# Design review: an 81-residue minibinder against a Rho-GAP domain-containing protein from Lamiales

The target is a Rho-GAP domain-containing protein from Lamiales; the sequence shown may be one domain of it.

Target sequence: MQCSYDTRGNSVPTILLLMQETLYMQSGLKAEGIFRINPENSQEEHVRDQLNRGNVPDNIDVHILAGLIKAWFRELPSGVLDGLSPEQVLQCNTEEDSVELVKQLKPTESALLNWAIDLMADVVEQEESNKMNARNIAMVFSPNMTQVNGT

Starting binder sequence: DDDDDDDDDRRRRRERRGRIRMLLLIGLLIYKLGQLLADNWDENADIIERLLRLFERFFGRDDDPPENIRYYYNQFLNYRR

The two are predicted to dock like this:
């Protein structure tokens, strides 16, 4: 899996960076309900195939791009958060604790989580336009980052 | 030469983003752990209660907890009555 660095130094697969760049260039961060809305998926496979071939279709529905980013995490063989225990989480009281918590993951999972958290933070910083707060975006991302028995 | 207002603005933005990133991480983890613990709530009731308190601490009581946590939160409230 080919990786490259994002603007914040996270080494993540280039397909994620391509989807993120495309989303931002189309002002997806300002779209109301971004990541919460799940559009009809009839076009999702076409867009997925084009992106996997390195092609960026013109004027992609930003909600399809958001769905593809979520799907990428959902389709991982193990969830990004699987390396963290309940006790580690419950001991988190400060921002510094949360930074140290992410460092407990393997380097690949840590980079993916940091990338995803920065993407979600970019969404929250545009809350006035997109109407997504920290709770909202965390709730829509978390099911895609966890392995629920058999799914 | 740069005024103190610019430094305060950069610090304020950095602190806000840091808080947002912390809230996002905690929210992700509370949801995940609620799903993992949900099938065995009797054995995990103490941890689930602590996750609910963590949720309330960071997101406030006026917010509904995530759906998986909401199920056990309601069971917890009924149990405490």

The structures and outcomes below were all computed with a structural model, so the effects described are likely but have not been verified by experiment.

1. The first candidate changed the parent sequence, here the starting design, by two swaps in the binder's helix 1, L24A and L29A. It was predicted to bind more weakly, so the parent stayed as it was. Leu24 had packed against the target's Met120, Ala121 and Ala134, whereas Ala24 made only faint contact with Ala138 and Ser142. At position 29, contact with Leu81 and Leu84 was lost, Val89 was kept and Pro86 was added. The binder also shifted, and Arg13 took over some of Arg17's polar contacts. A likely reason is that alanine is too small to fill the space leucine had occupied, though the two swaps were not separated.

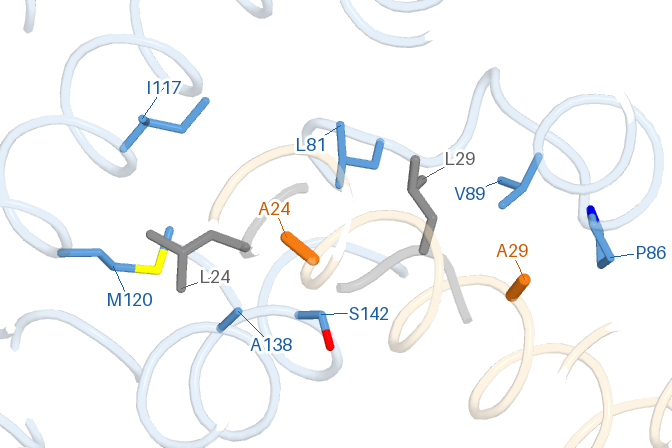
Close-up of L24A and L29A with the target's Leu81, Pro86, Val89, Ile117, Met120, Ala138 and Ser142; the old side chains are gray, the new ones orange and the target's residues blue. Each close-up shows one of several predicted models, with close polar atoms joined by dashes; the text counts only contacts that most of the models share.

2. I20V and R21L, neighbors in helix 1, came next. This candidate was predicted to bind about as tightly as the parent sequence and was not carried forward. Binder Arg21 had paired with the target's Asp118, hydrogen-bonded to Asn114 and packed against Ile117. Leu21 gave up the polar contacts but lay against Ser98, Val99, Val102, Leu113 and Ile117. Val20 exchanged Ala121 and Val124 for Met120 and Ala134. The binder shifted here too, and Arg13 formed a salt bridge with Asp118. New greasy contact may have offset the lost charge pairing at position 21.

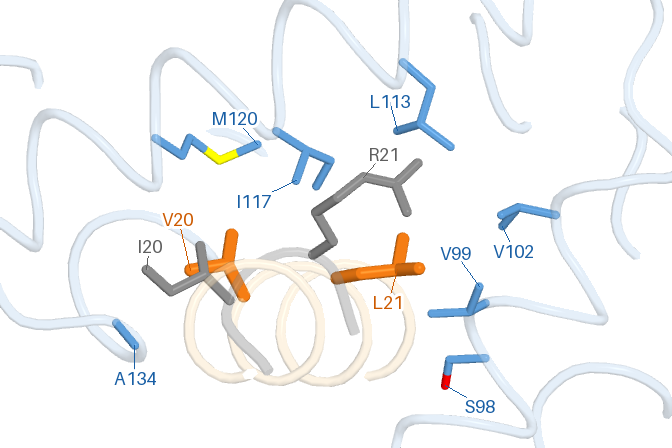
Close-up of I20V and R21L, with the old binder laid onto the new pose, beside the target's Ser98, Val99, Val102, Leu113, Ile117, Met120 and Ala134.

3. Two helix 2 swaps, I47S and R57L, made up the next candidate. Its predicted binding was about equal to the parent's, and the parent was kept. Ile47 had sat at the fringe of the interface, near the target's Pro86, Glu87 and Leu90; Ser47 settled against Leu90. Arg57 had hydrogen-bonded to Asn93, and Leu57 held no lasting contact. Elsewhere, binder Leu29 reached Leu101 and Leu33 reached Leu90, while Ile26 lost Cys92. These small gains and losses may have roughly cancelled.

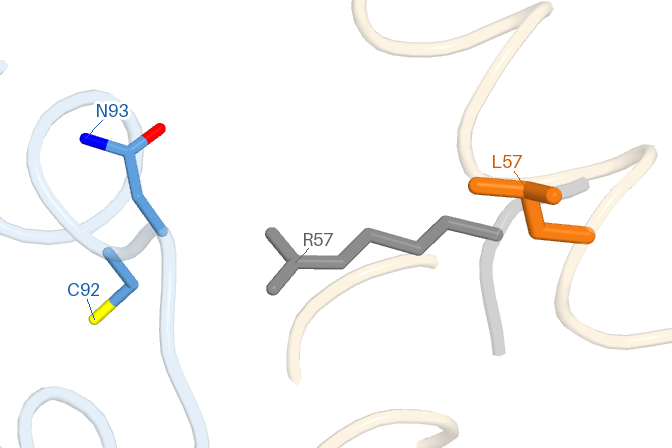
Close-up of R57L with the target's Cys92 and Asn93.

4. L33I and Q35Y were then tried together in helix 1. The candidate was predicted to bind more tightly, and both swaps entered the parent sequence. Position 33 kept its packing against the target's Pro86 and Val89, so the change of side-chain shape left its listed contacts intact. At position 35, a hydrogen bond to Thr146 gave way to packing against Val148. Binder Phe55 also came to rest on Arg135. Tyrosine's aromatic ring offers more nonpolar surface than glutamine, which may have helped, but the pair was tested only as a unit.

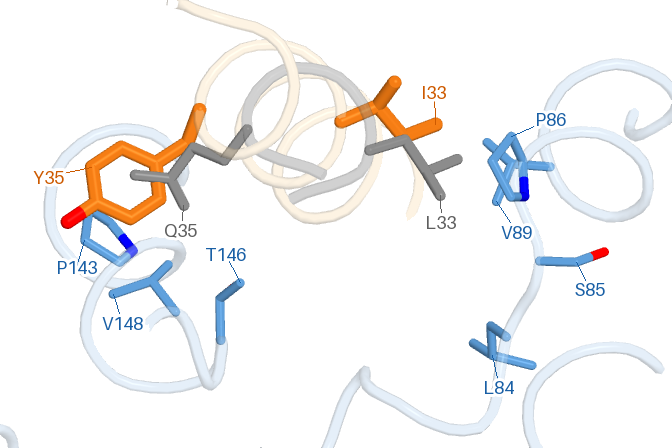
Close-up of L33I and Q35Y with the target's Leu84, Ser85, Pro86, Val89, Pro143, Thr146 and Val148.

5. The next candidate combined L24M with Y35V, both in helix 1. It was predicted to bind more weakly than the parent sequence, which did not change. Met24 was hardly idle: it met the target's Leu113, Met120, Ala138 and Met145, and its backbone hydrogen-bonded to Ser142. Val35, by contrast, lost Tyr35's contact with Val148. The binder moved, and Arg17 lost its salt bridges with Asp122 and Glu125. Valine is smaller than tyrosine and lacks its ring, a plausible part of the loss, though the shift clouds any assignment.

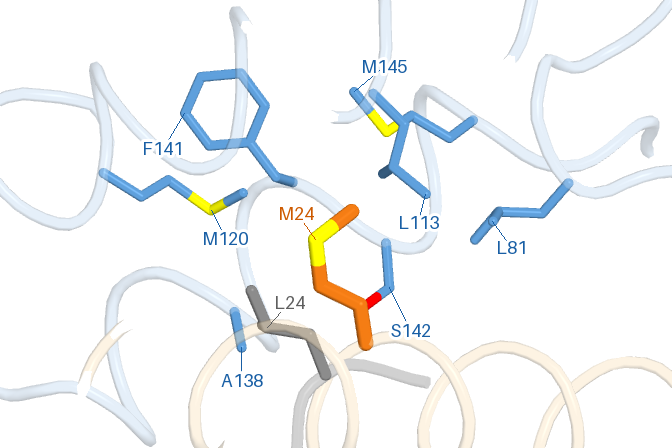
Close-up of L24M, with the old binder laid onto the new pose, beside the target's Leu81, Leu113, Met120, Ala138, Phe141, Ser142 and Met145.

6. L23R in helix 1 was paired with P65L in helix 3. This candidate was predicted to bind far more tightly, and both swaps were carried forward. Yet Leu23 had packed against the target's Ala134 and Arg23 only grazed it, while position 65 had no lasting contact before or after. The visible gains lay elsewhere: Tyr35 hydrogen-bonded to the backbone of Met139, Arg57 to the backbone of Cys92, and Asp62 packed against Arg135. The direct contacts of the swapped residues do not explain so large a gain, and neither swap can be given the credit.

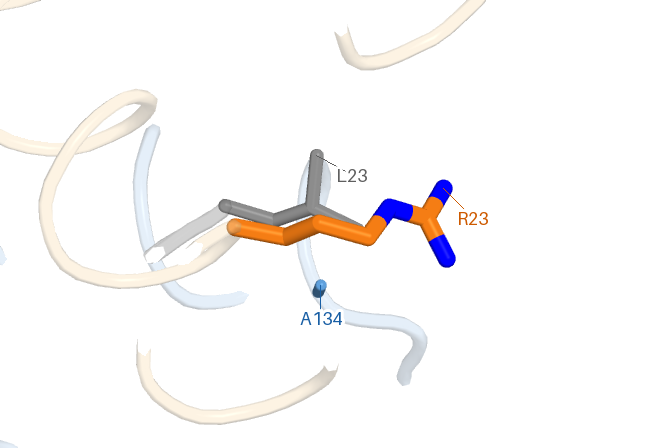
Close-up of L23R with the target's Ala134.

7. L28K in helix 1 and N68R in helix 3 formed the next candidate. It was predicted to bind far more weakly, and the parent sequence was retained. Leu28 had nestled among the target's Met120, Ala138, Phe141, Ser142 and Met145, with a hydrogen bond from its backbone to Ser142. Asn68 had no lasting contact. The model could not place the altered binder reliably, so no new contacts can be read. A positive charge is probably a poor match for the largely nonpolar surroundings of position 28.

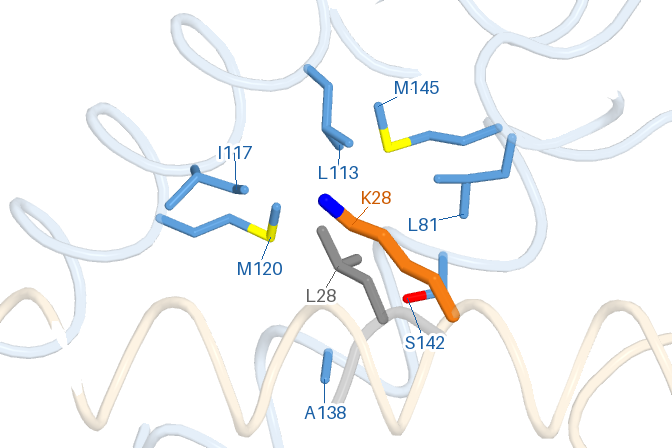
Close-up of L28K with the target's Leu81, Leu113, Ile117, Met120, Ala138, Ser142 and Met145.

8. L28K returned, now with R21I, also in helix 1. The candidate was predicted to bind more weakly than the parent sequence and was set aside. This time Lys28 could be placed: it left the Met120 and Phe141 pocket for the target's Leu81, Leu84 and Thr146, and hydrogen-bonded to the backbone of Leu84. Ile21 packed against Ser98, Val99, Val102 and Ile117 but lost Arg21's bond to Asn114 and salt bridge with Asp118. The whole binder shifted, consistent with lysine fitting poorly where leucine had been.

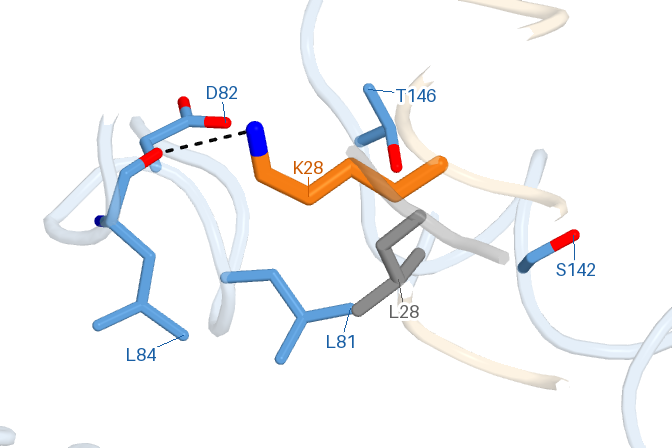
Close-up of L28K, with the old binder laid onto the new pose, beside the target's Leu81, Asp82, Leu84, Ser142 and Thr146.

9. L28K was also combined with R57K in helix 2. Predicted binding was far weaker, leaving the parent sequence in place. Arg57 had hydrogen-bonded to the target's Asn93 and to the backbone of Cys92, while Leu28 held the same nonpolar site as before. Again the model gave no dependable placement, so the fate of either lysine is unknown. R57K keeps the positive charge, which makes the charge introduced at position 28 the likelier problem, though this pair does not prove it.

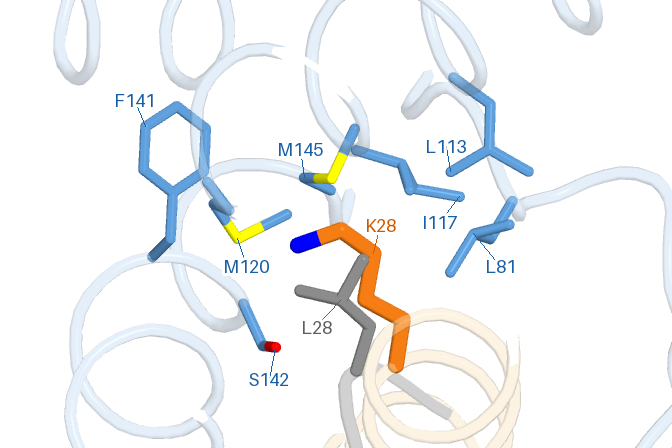
Close-up of L28K with the target's Leu81, Leu113, Ile117, Met120, Phe141, Ser142 and Met145.

10. F59I, in helix 2, was joined by R61P in the following loop. The candidate was predicted to bind far more weakly, and the parent sequence stood. Ile59 still packed against the target's Arg135, as Phe59 had, and position 61 touched nothing lastingly in either version. Farther away, Tyr35 lost its hydrogen bond to the backbone of Met139, and Arg50 its salt bridge with Glu87. Isoleucine lacks the aromatic face that phenylalanine can offer an arginine, but the contacts do not account for the size of the drop.

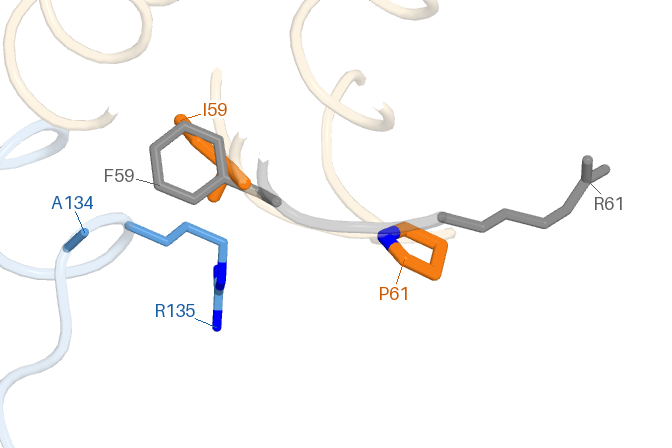
Close-up of F59I and R61P with the target's Ala134 and Arg135.

11. G18E in helix 1 and D62S in the loop after helix 2 were tested together. They gave a candidate predicted to bind far more weakly, so neither was kept. Position 18 had no lasting contact with the target before or after. Asp62 had packed against Arg135 and formed a salt bridge with it; Ser62 did neither. Tyr35 also lost its bond to the backbone of Met139. Serine carries no charge to pair with Arg135, a reasonable partial explanation, with G18E's share unknown.

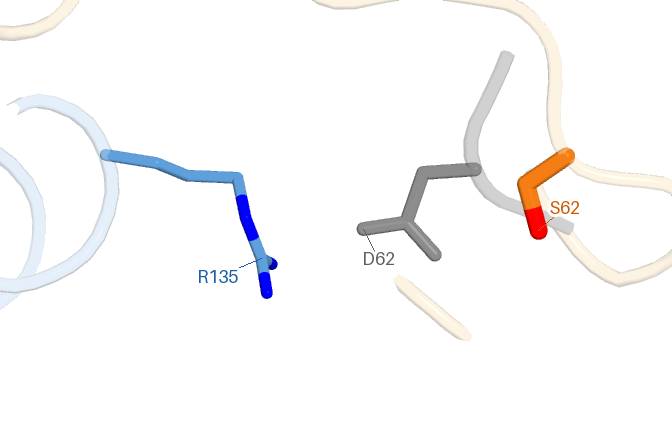
Close-up of D62S with the target's Arg135.

12. R21I and F59I joined helices 1 and 2 in one candidate. It was predicted to bind far more weakly, and the parent sequence was unchanged. Ile21 kept the target's Ile117 but lost the bond to Asn114 and the salt bridge with Asp118. Ile59 barely met Arg135, and Arg50 no longer paired with Glu87. Loss of charge pairing at position 21 may have contributed; unlike Leu21 in the second candidate, Ile21 gained no new nonpolar neighbors here to compensate.

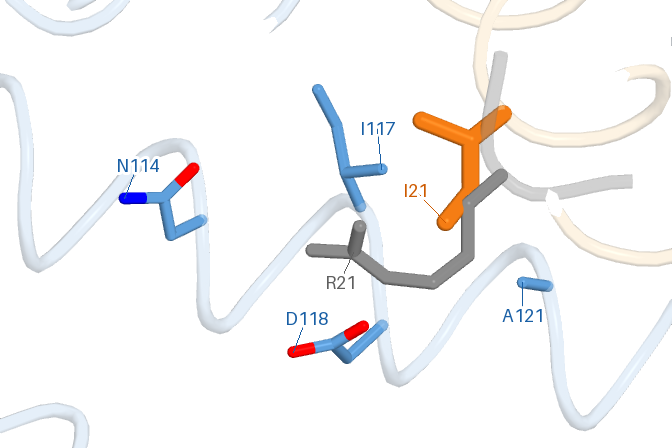
Close-up of R21I with the target's Asn114, Ile117, Asp118 and Ala121.

13. In helix 3, F76I and Y79L were swapped in together. Predicted binding was roughly unchanged, and the parent sequence was kept. Phe76 had packed against the target's Arg74 and Pro143; Ile76 retained only Pro143. Leu79 left Asn38, Tyr79's partner, and lay against Arg74 instead. Between them the new side chains therefore still covered Arg74 and Pro143, which may be why the loss of two aromatic rings cost little.

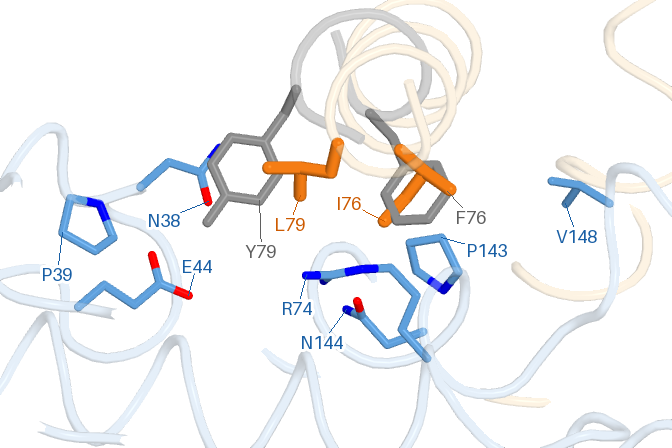
Close-up of F76I and Y79L with the target's Asn38, Pro39, Glu44, Arg74, Pro143, Asn144 and Val148.

14. I33L, which restored the starting residue in helix 1, was combined with R50Q in helix 2. The candidate was predicted to bind more weakly, and the parent sequence held. Leu33 kept the target's Pro86 and Val89 but lost Leu90. Gln50 still packed against Leu90, without Arg50's salt bridge to Glu87. Glutamine is uncharged and cannot replace that pairing, which probably mattered, although I33L may have contributed too.

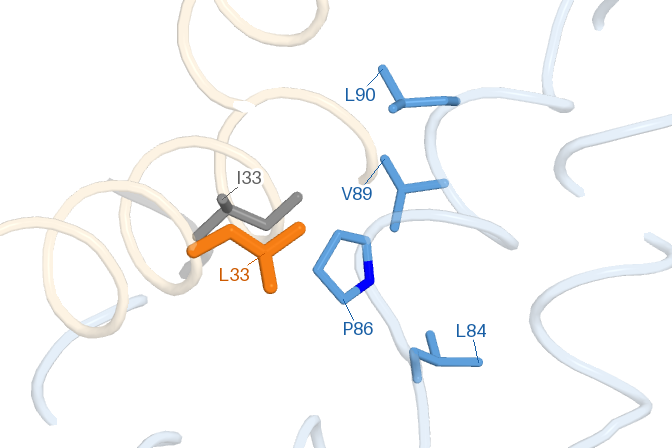
Close-up of I33L with the target's Leu84, Pro86, Val89 and Leu90.

15. F55L in helix 2 accompanied R80K in helix 3. This candidate was predicted to bind far more weakly and was not adopted. Phe55 had packed against the target's Arg135, which Leu55 scarcely met; Arg80 had lain against Arg74, and Lys80 found no lasting partner. Tyr35 and Arg57 also lost their hydrogen bonds to the backbones of Met139 and Cys92. Losing the aromatic ring beside Arg135 may be part of the cause, but the swaps were not separated.

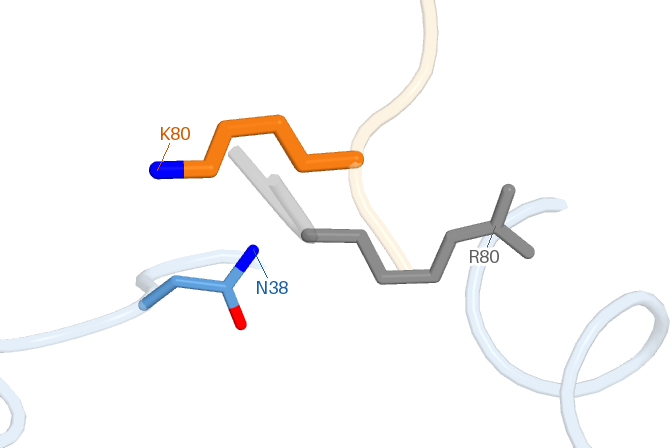
Close-up of R80K, with the old binder laid onto the new pose, beside the target's Asn38.

16. R21N in helix 1 was tried with R57Y in helix 2. The candidate was predicted to bind more weakly than the parent sequence, which remained in place. Asn21 still touched the target's Ile117 but lost the bond to Asn114 and the salt bridge with Asp118. Tyr57 only brushed Asn93, without Arg57's hydrogen bonds to Asn93 and the backbone of Cys92. Both swaps removed a positive charge and its polar contacts, a likely source of the loss.

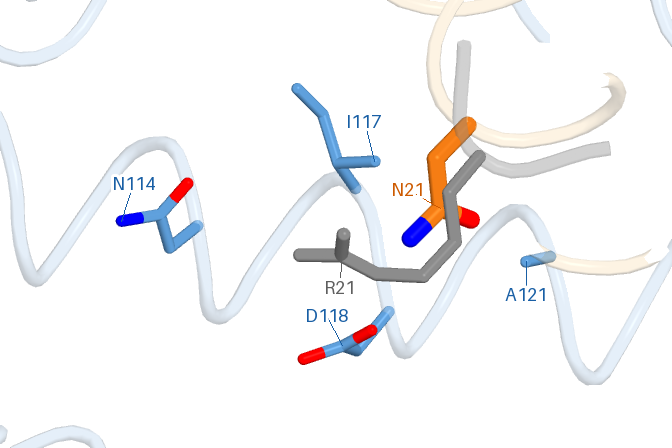
Close-up of R21N with the target's Asn114, Ile117, Asp118 and Ala121.

The overall best was the sixth candidate, which carries L33I, Q35Y, L23R and P65L. It is predicted to bind far more tightly than the starting design.

Best binder sequence: DDDDDDDDDRRRRRERRGRIRMRLLIGLLIYKIGYLLADNWDENADIIERLLRLFERFFGRDDDLPENIRYYYNQFLNYRR

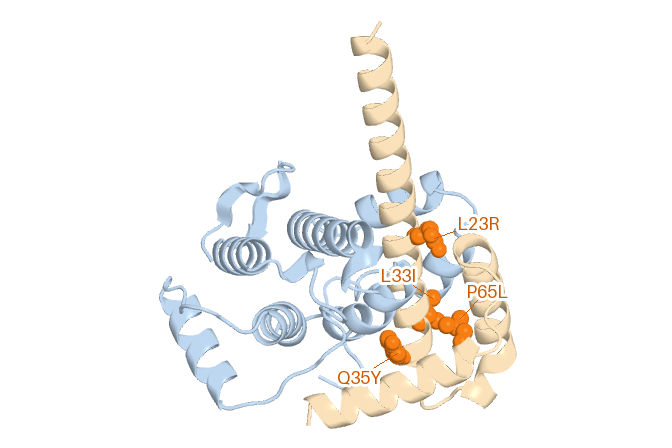
The whole final complex, with the target in pale blue, the binder in pale orange and the side chains that differ from the start as orange spheres.

**What this target wants from a binder**

The predictions favor a helix 1 with a nonpolar face. Leucine suits position 28, beside the target's Met120, Phe141 and Met145; lysine there lost with three different partners. Leucine also looks best at 24, where alanine and methionine each appeared in weaker candidates. Isoleucine at 33 and tyrosine at 35 are favored as a pair, not individually proven.

Around that face, charge should match charge. Arg17 and Arg21 meet the target's acidic Asp118, and Arg50 meets Glu87. Position 21 is not absolute: leucine was tolerated alongside I20V, while isoleucine and asparagine appeared only in losing pairs. Arg57 is worth keeping in the best design, although leucine was tolerated there earlier.

Near the target's Arg135, the predictions favor phenylalanine at 55 and 59 and aspartate at 62, with the caution that each was tested only in pairs. Positions 76 and 79 accept nonpolar replacements, at least together. The main things to avoid are a charge at 28, shrinking 24 and 29 together, and stripping away the polar partners of Asp118, Glu87 and Arg135. Why L23R and P65L helped so much remains open, and testing them separately would be informative.